The binder covered a surface of the target, a bacterial nuclear transport factor 2 family protein, made up of a helix, the neighbouring strands and several loops. Every structure and binding outcome described here was computed, not measured.

Target sequence: MRGSTKAPTGYAPAMNDLEAIRRVIALYAQLVDDKRFEEWGQLFTEDAVFVAHGRRIEGRARIVESIAAMLGPIQVKHLVASPVVDLVATDRAMAWTDLTSFVRGEAGVGIATIGRYHDELARGADGTWRLARRELVAVGAELPPEVTPSPGPRPPPPRALH

Starting binder sequence: MKKEEVKELLKKANPSLLKFVELWGEERDPDVPDPIGLDFDDSGDFVSKMFFIVMNYDNPTDESIKKIKKFVEFYKKVVN

Co-folded model of the target and the binder:
Amino acid sequence: MRGSTKAPTGYAPAMNDLEAIRRVIALYAQLVDDKRFEEWGQLFTEDAVFVAHGRRIEGRARIVESIAAMLGPIQVKHLVASPVVDLVATDRAMAWTDLTSFVRGEAGVGIATIGRYHDELARGADGTWRLARRELVAVGAELPPEVTPSPGPRPPPPRALH
Amino acid sequence: MKKEEVKELLKKANPSLLKFVELWGEERDPDVPDPIGLDFDDSGDFVSKMFFIVMNYDNPTDESIKKIKKFVEFYKKVVN
Repeated sequence: MRGSTKAPTGYAPAMNDLEAIRRVIALYAQLVDDKRFEEWGQLFTEDAVFVAHGRRIEGRARIVESIAAMLGPIQVKHLVASPVVDLVATDRAMAWTDLTSFVRGEAGVGIATIGRYHDELARGADGTWRLARRELVAVGAELPPEVTPSPGPRPPPPRALH
Repeated sequence: MKKEEVKELLKKANPSLLKFVELWGEERDPDVPDPIGLDFDDSGDFVSKMFFIVMNYDNPTDESIKKIKKFVEFYKKVVN
């Protein structure tokens, strides 16, 4: 069945790993804001880790439970910028995404967070990219000198810019 | 005693707030320090204030309880 419309369906879903990863990052914001928490949870690996403000929560189910507890009662909107994405292996990637989120309340709209997501993503055996680790690095957080958040994106090598 | 005061304060404000605080309080990433310098008197962000509660939940002081109470009054105005 050469030239079948089925080949390369892998192009549509996995067709560009960068596009698939960017889709996961974008869907994170839209699904969580829309309170579609079960679907949002599928963006994570089963054993994923979420790190924020010196704390962590481990496991897809607990991540979903905690984020639903935080965001379920409020009106929130995440605005995410285009991520920097590095494919570091066939099935592993890192990404960095600037974000600002807003909370709407009785008196108007306020800032929920400003920061950068530092991501590790994994491609499962089914070909699906998911967040294996997401760390929120908030703007203005003061950290002791001996403790460093996970690294930010590296600039491209000079030759890559030619 | 002080922790029980905070627990009742959060639960009375919204059970989801208490649930969030307890879930995030179960493990600490030893490689990521606690935030410092958060100030609830300024226009700090909502998420940072949520994590201030997480950081102070197990060993609250009179000062941290005052800040938590101030945030809870704000939280009540944003909950649907």

All mutations were in the binder, and residues of the target are identified as such.

## Trial 1: W24F and I36L

W24, in helix 2, lay against target F50, A52, R55, R56, I57 and S66, while the loop residue I36 touched target E142. The mutations were predicted to compromise affinity. F24 gained target I67 but lost A52 and R56, and L36 made a backbone hydrogen bond with target E142. The smaller ring may have fitted less well, though either mutation could have been responsible.

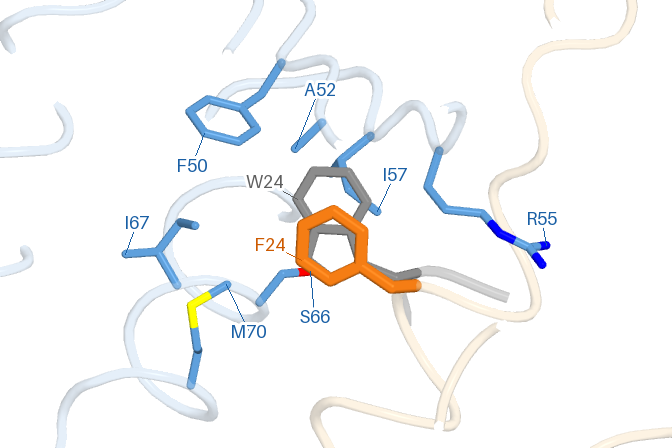
W24F near target F50, R55 and I57, with the old side chain gray, the new one orange and target residues blue. Only one of the repeated predictions is pictured each time, with dashes for its possible hydrogen bonds; a bond that most other predictions lack is treated as absent in the text.

## Trial 2: M55Q and V78Y

M55, in helix 3, only grazed target H53 and R55; V78, in helix 4, rested on target G105. The variant roughly matched the current lead in predicted binding. Q55 remained peripheral, and Y78 spread across target V103, R104, G105 and A107. Extra coverage of this loop apparently counted for little.

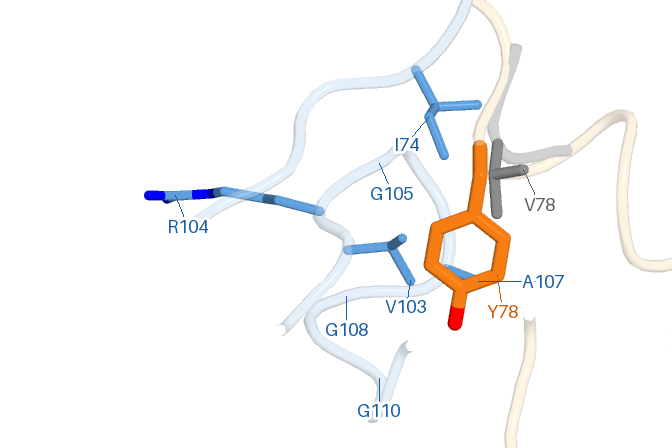
V78Y beside target V103, R104, G105 and A107.

## Trial 3: K19R and R28D

K19, in helix 2, touched target A69 and formed a salt bridge with target E65. The loop residue R28 lay against target R55. In silico, affinity hardly changed. R19 kept the bridge but lost the packing, while D28 paired with target R55, so a small loss and gain may have cancelled.

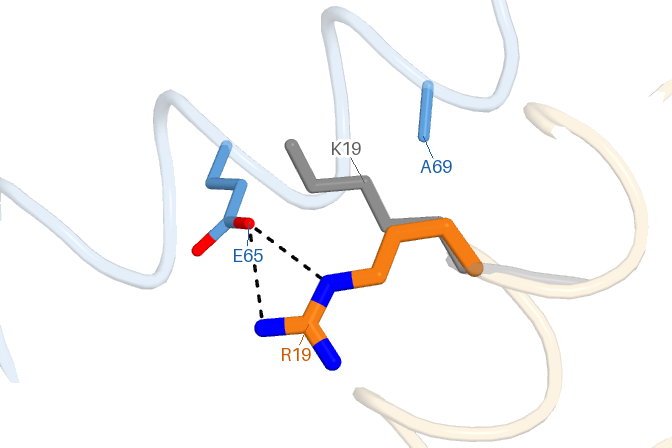
K19R with target E65 and A69.

## Trial 4: W24M and M55Y

W24 spanned the target's strands and helix, whereas M55 scarcely reached target H53 and R55. The prediction was an improvement, and this variant became the current lead. M24 touched fewer residues, nestling against target R55 and I57 and hydrogen-bonding to R55 through its backbone. Y55 hydrogen-bonded to the backbone of target H53. Flexible methionine may have let the helix settle, or tyrosine may have supplied an anchor; the two were never separated.

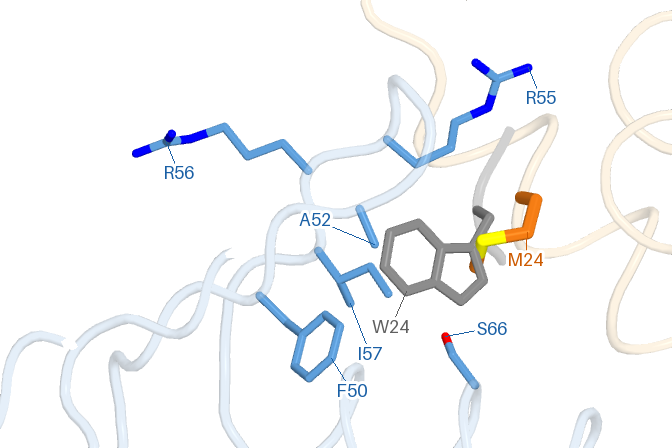
W24M near target R55, I57 and S66.

## Trial 5: P33S and Y75H

The loop residue P33 sat on target P144 and E146, and Y75, in helix 4, brushed target P73 and I74. The modelled interface became weaker. S33 hydrogen-bonded to target E146 but left P144, and H75 made no lasting contact. Losing proline's rigidity and nonpolar surface may have outweighed the new bonds.

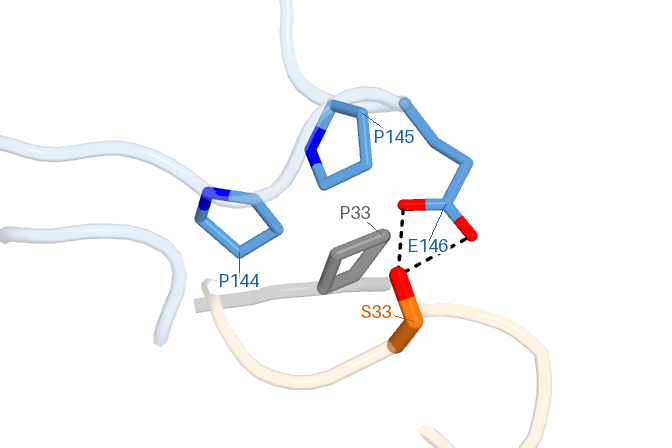
P33S beside target P144, P145 and E146.

## Trial 6: F20L and E27D

Within helix 2, F20 covered target A69 and M70, while E27 touched target I57 and paired with target R62. These mutations were expected to weaken binding greatly. L20 kept the same partners, and D27 retained the salt bridge while adding hydrogen bonds to target R56 and S66. Those contacts did not explain the drop, although binder N14 and S16 lost their hold on the target, suggesting that the helix had shifted.

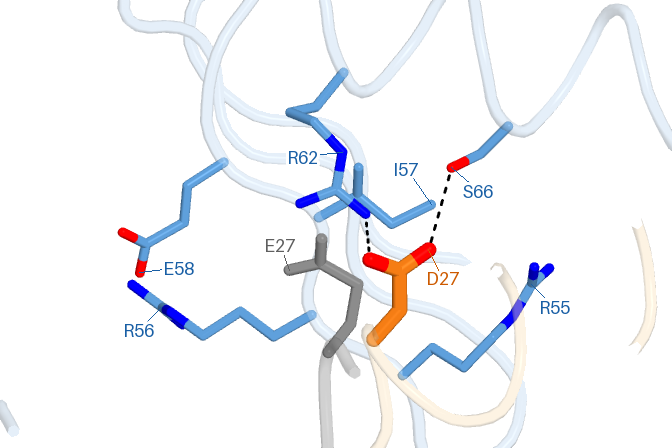
E27D among target R56, I57, R62 and S66.

## Trial 7: S16Y and K19Y

S16, in helix 2, lay against target A69 and P73, one turn from K19 and its bridge to target E65. The mutations sharply compromised predicted affinity. Y16 kept only target P73, and Y19 replaced the salt bridge with a hydrogen bond. Crowding by the rings and loss of the positive charge were both plausible causes.

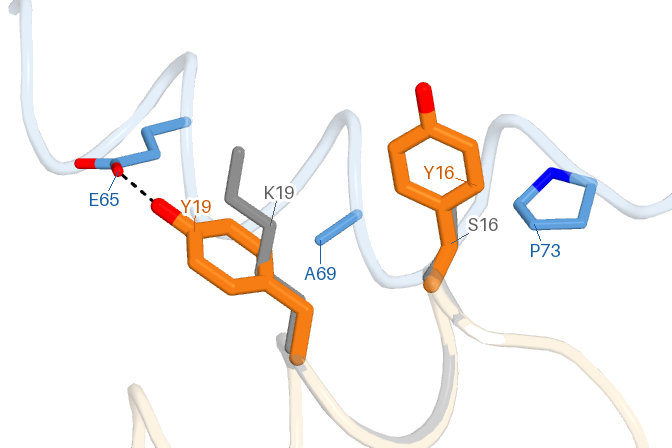
K19Y and S16Y with target E65, A69 and P73.

## Trial 8: E27G and L38S

E27 contacted target I57 and R62, and the loop residue L38 rested on target G140 and A141. In computed binding, the variant stood about level with the current lead. G27 only skimmed target R56, and S38 had no stable partner. Both original side chains, salt bridge included, therefore seemed dispensable.

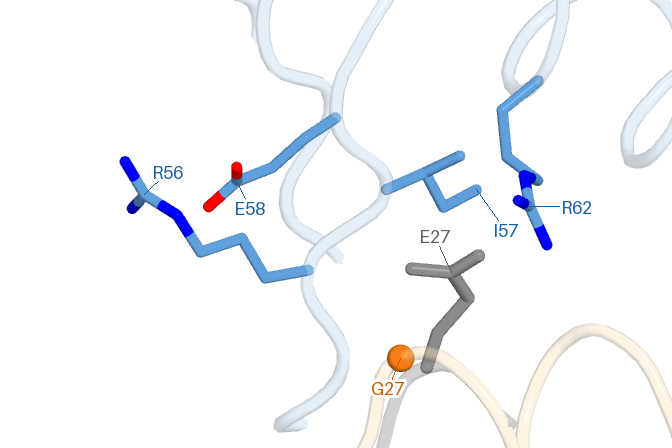
E27G near target R56, I57 and R62.

## Trial 9: L38R and Y75D

L38 touched target G140 and A141, while Y75 sat at the fringe by target P73 and I74. In silico, the pair lowered affinity. R38 found no steady partner, D75 barely reached target I74, and binder N14 and N80 lost target P73. Since serine had been tolerated at 38, the new charges or the loss of Y75 seemed likelier causes than the loss of leucine.

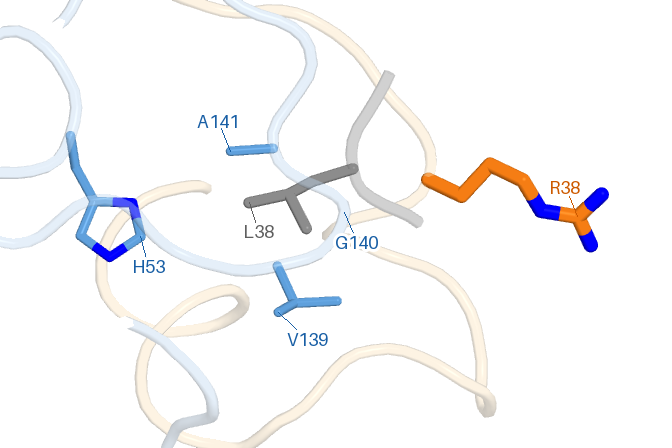
L38R near target V139, G140 and A141.

## Trial 10: E27R and M50S

E27 paired with target R62, and M50, in helix 3, packed against target M70. The computed result was a setback. R27 bridged to target E65 but came close to the like-charged R62, and the salt bridges from binder K19 and E26 disappeared. S50 hardly reached target M70. Disrupted charge pairing and lost hydrophobic contact could each have contributed.

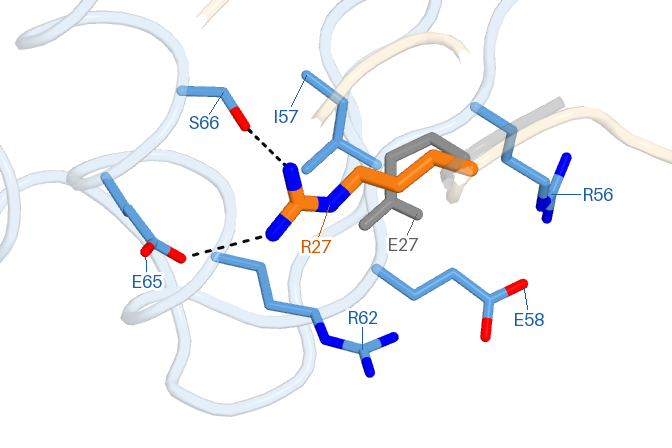
E27R among target I57, R62, E65 and S66.

## Trial 11: S16Y and M24E

S16 touched target A69 and P73, and M24 lay on target R55 and I57. The predicted interface became much weaker. Y16 kept both partners. E24 traded its packing for a salt bridge with target R55 and a hydrogen bond to target S66, while binder D34 lost its own bridge to R55. A charge may have suited this partly nonpolar site poorly, but S16Y had already accompanied one large drop.

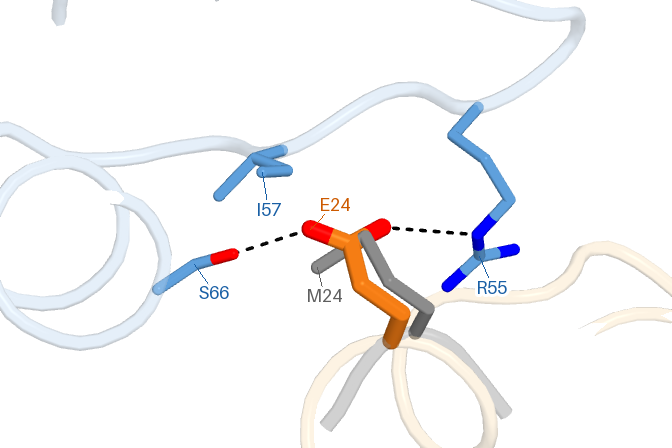
M24E with target R55, I57 and S66.

## Trial 12: M24N and V78Q

M24 packed against target R55 and I57, and V78, in the current lead, against target I74 and V103. The pair was expected to weaken binding. N24 kept only a new hydrogen bond to target S66, and Q78 moved to bond with the backbone of target A107 and G108. Both gave up hydrophobic contacts, for which polar bonds probably compensated poorly.

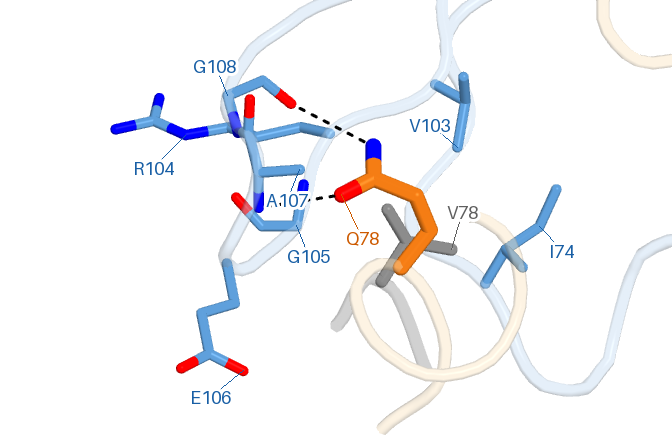
V78Q near target I74, V103, A107 and G108.

## Trial 13: S16M and V47M

S16 adjoined target A69 and P73. V47, in helix 3, touched target H53, A112 and T113 and shared a backbone hydrogen bond with A112. The mutations reduced predicted affinity. M16 gained no partners; M47 reached target M70 and kept A112 but lost H53 and T113. As with tyrosine, added bulk at 16 was suspect, though M47 could have shared the cost.

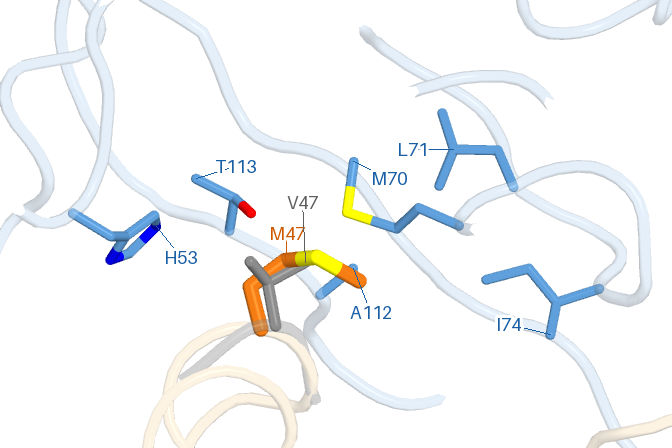
V47M near target H53, M70, A112 and T113.

## Trial 14: E27S and V47F

E27 lay by target I57 and R62, and V47 by target H53, A112 and T113. This variant outperformed the current lead in the predictions and replaced it. F47 reached target M70, L71 and I74 while retaining A112, T113 and the backbone bond. S27 touched target R55 and I57 and made a backbone hydrogen bond with target R56. Because D27 had made that bond in a much poorer variant, the ring's filling of a hydrophobic pocket seemed the likelier explanation, though neither mutation was tested alone.

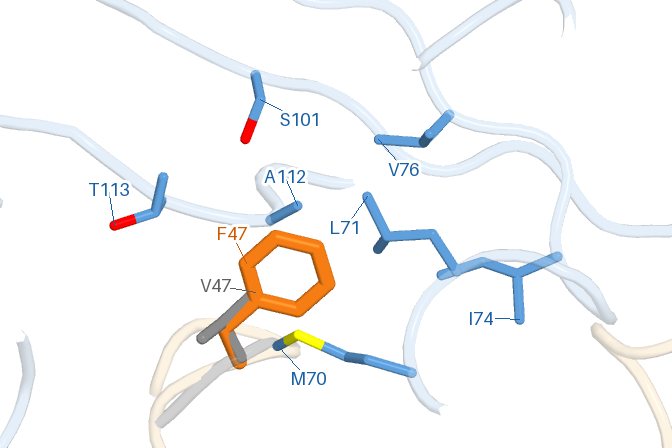
V47F among target M70, L71, I74, A112 and T113.

## Trial 15: S16Y and L23Q

S16 still touched target A69 and P73, and L23, in helix 2, lay along target R62, E65 and S66. In silico, affinity fell steeply. Y16 kept its partners, but Q23 retained only target E65, now with a hydrogen bond, and binder S27 lost target R56 and I57. All three variants carrying S16Y fared far worse, pointing to crowding there, although losing leucine's packing may also have mattered.

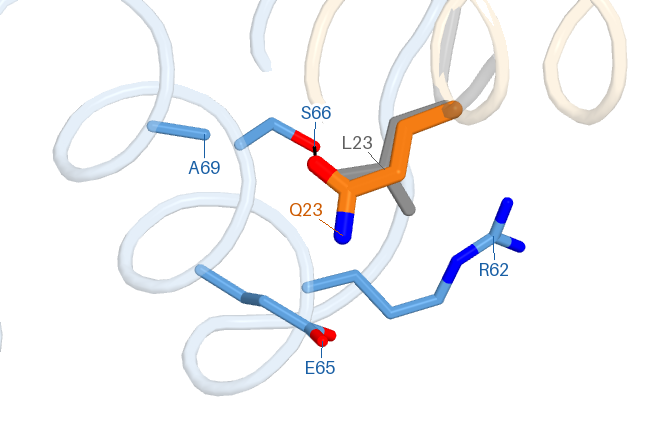
L23Q beside target R62, E65 and S66.

## What the target wants

The best design came from trial 14 and carried W24M, E27S, V47F and M55Y. It was predicted to bind far better than the starting design, with a confidently modelled interface.

Final binder sequence: MKKEEVKELLKKANPSLLKFVELMGESRDPDVPDPIGLDFDDSGDFFSKMFFIVYNYDNPTDESIKKIKKFVEFYKKVVN

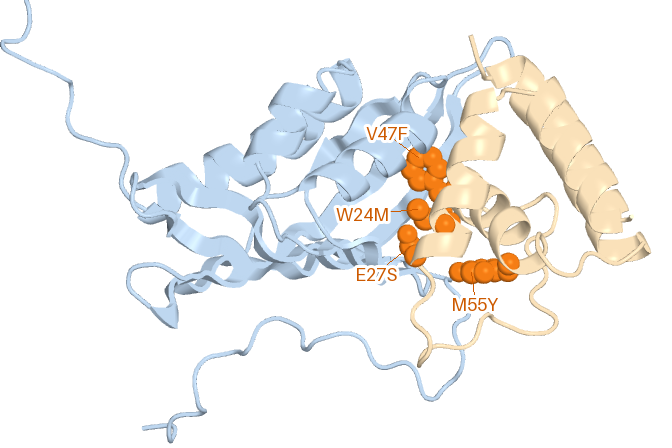
The final complex, with the target pale blue, the binder pale orange and side chains that differ from the start as orange spheres.

With the caveat that mutations always came in pairs, the predictions favored a hydrophobic core on the target's M70, L71, I74 and A112. Binder F20, F46, F47 and M50 supplied it, with an aromatic ring preferred at 47 and backbone bonds from 46 and 47 to target I111 and A112.

Along binder helix 2, they favored a small residue at 16, a positive charge at 19 facing target E65, leucine at 23, and flexible, nonpolar methionine at 24 against target R55 and I57. Position 27 did well with serine and tolerated glycine. At the edges, they favored keeping binder P33 and Y75, and a tyrosine at 55 that could reach the backbone of target H53.

The predictions argued against bulk at binder position 16, arginine at 27 beside target R62, and exchanging nonpolar packing at 23, 24 or 50 for polar side chains, even where new hydrogen bonds formed.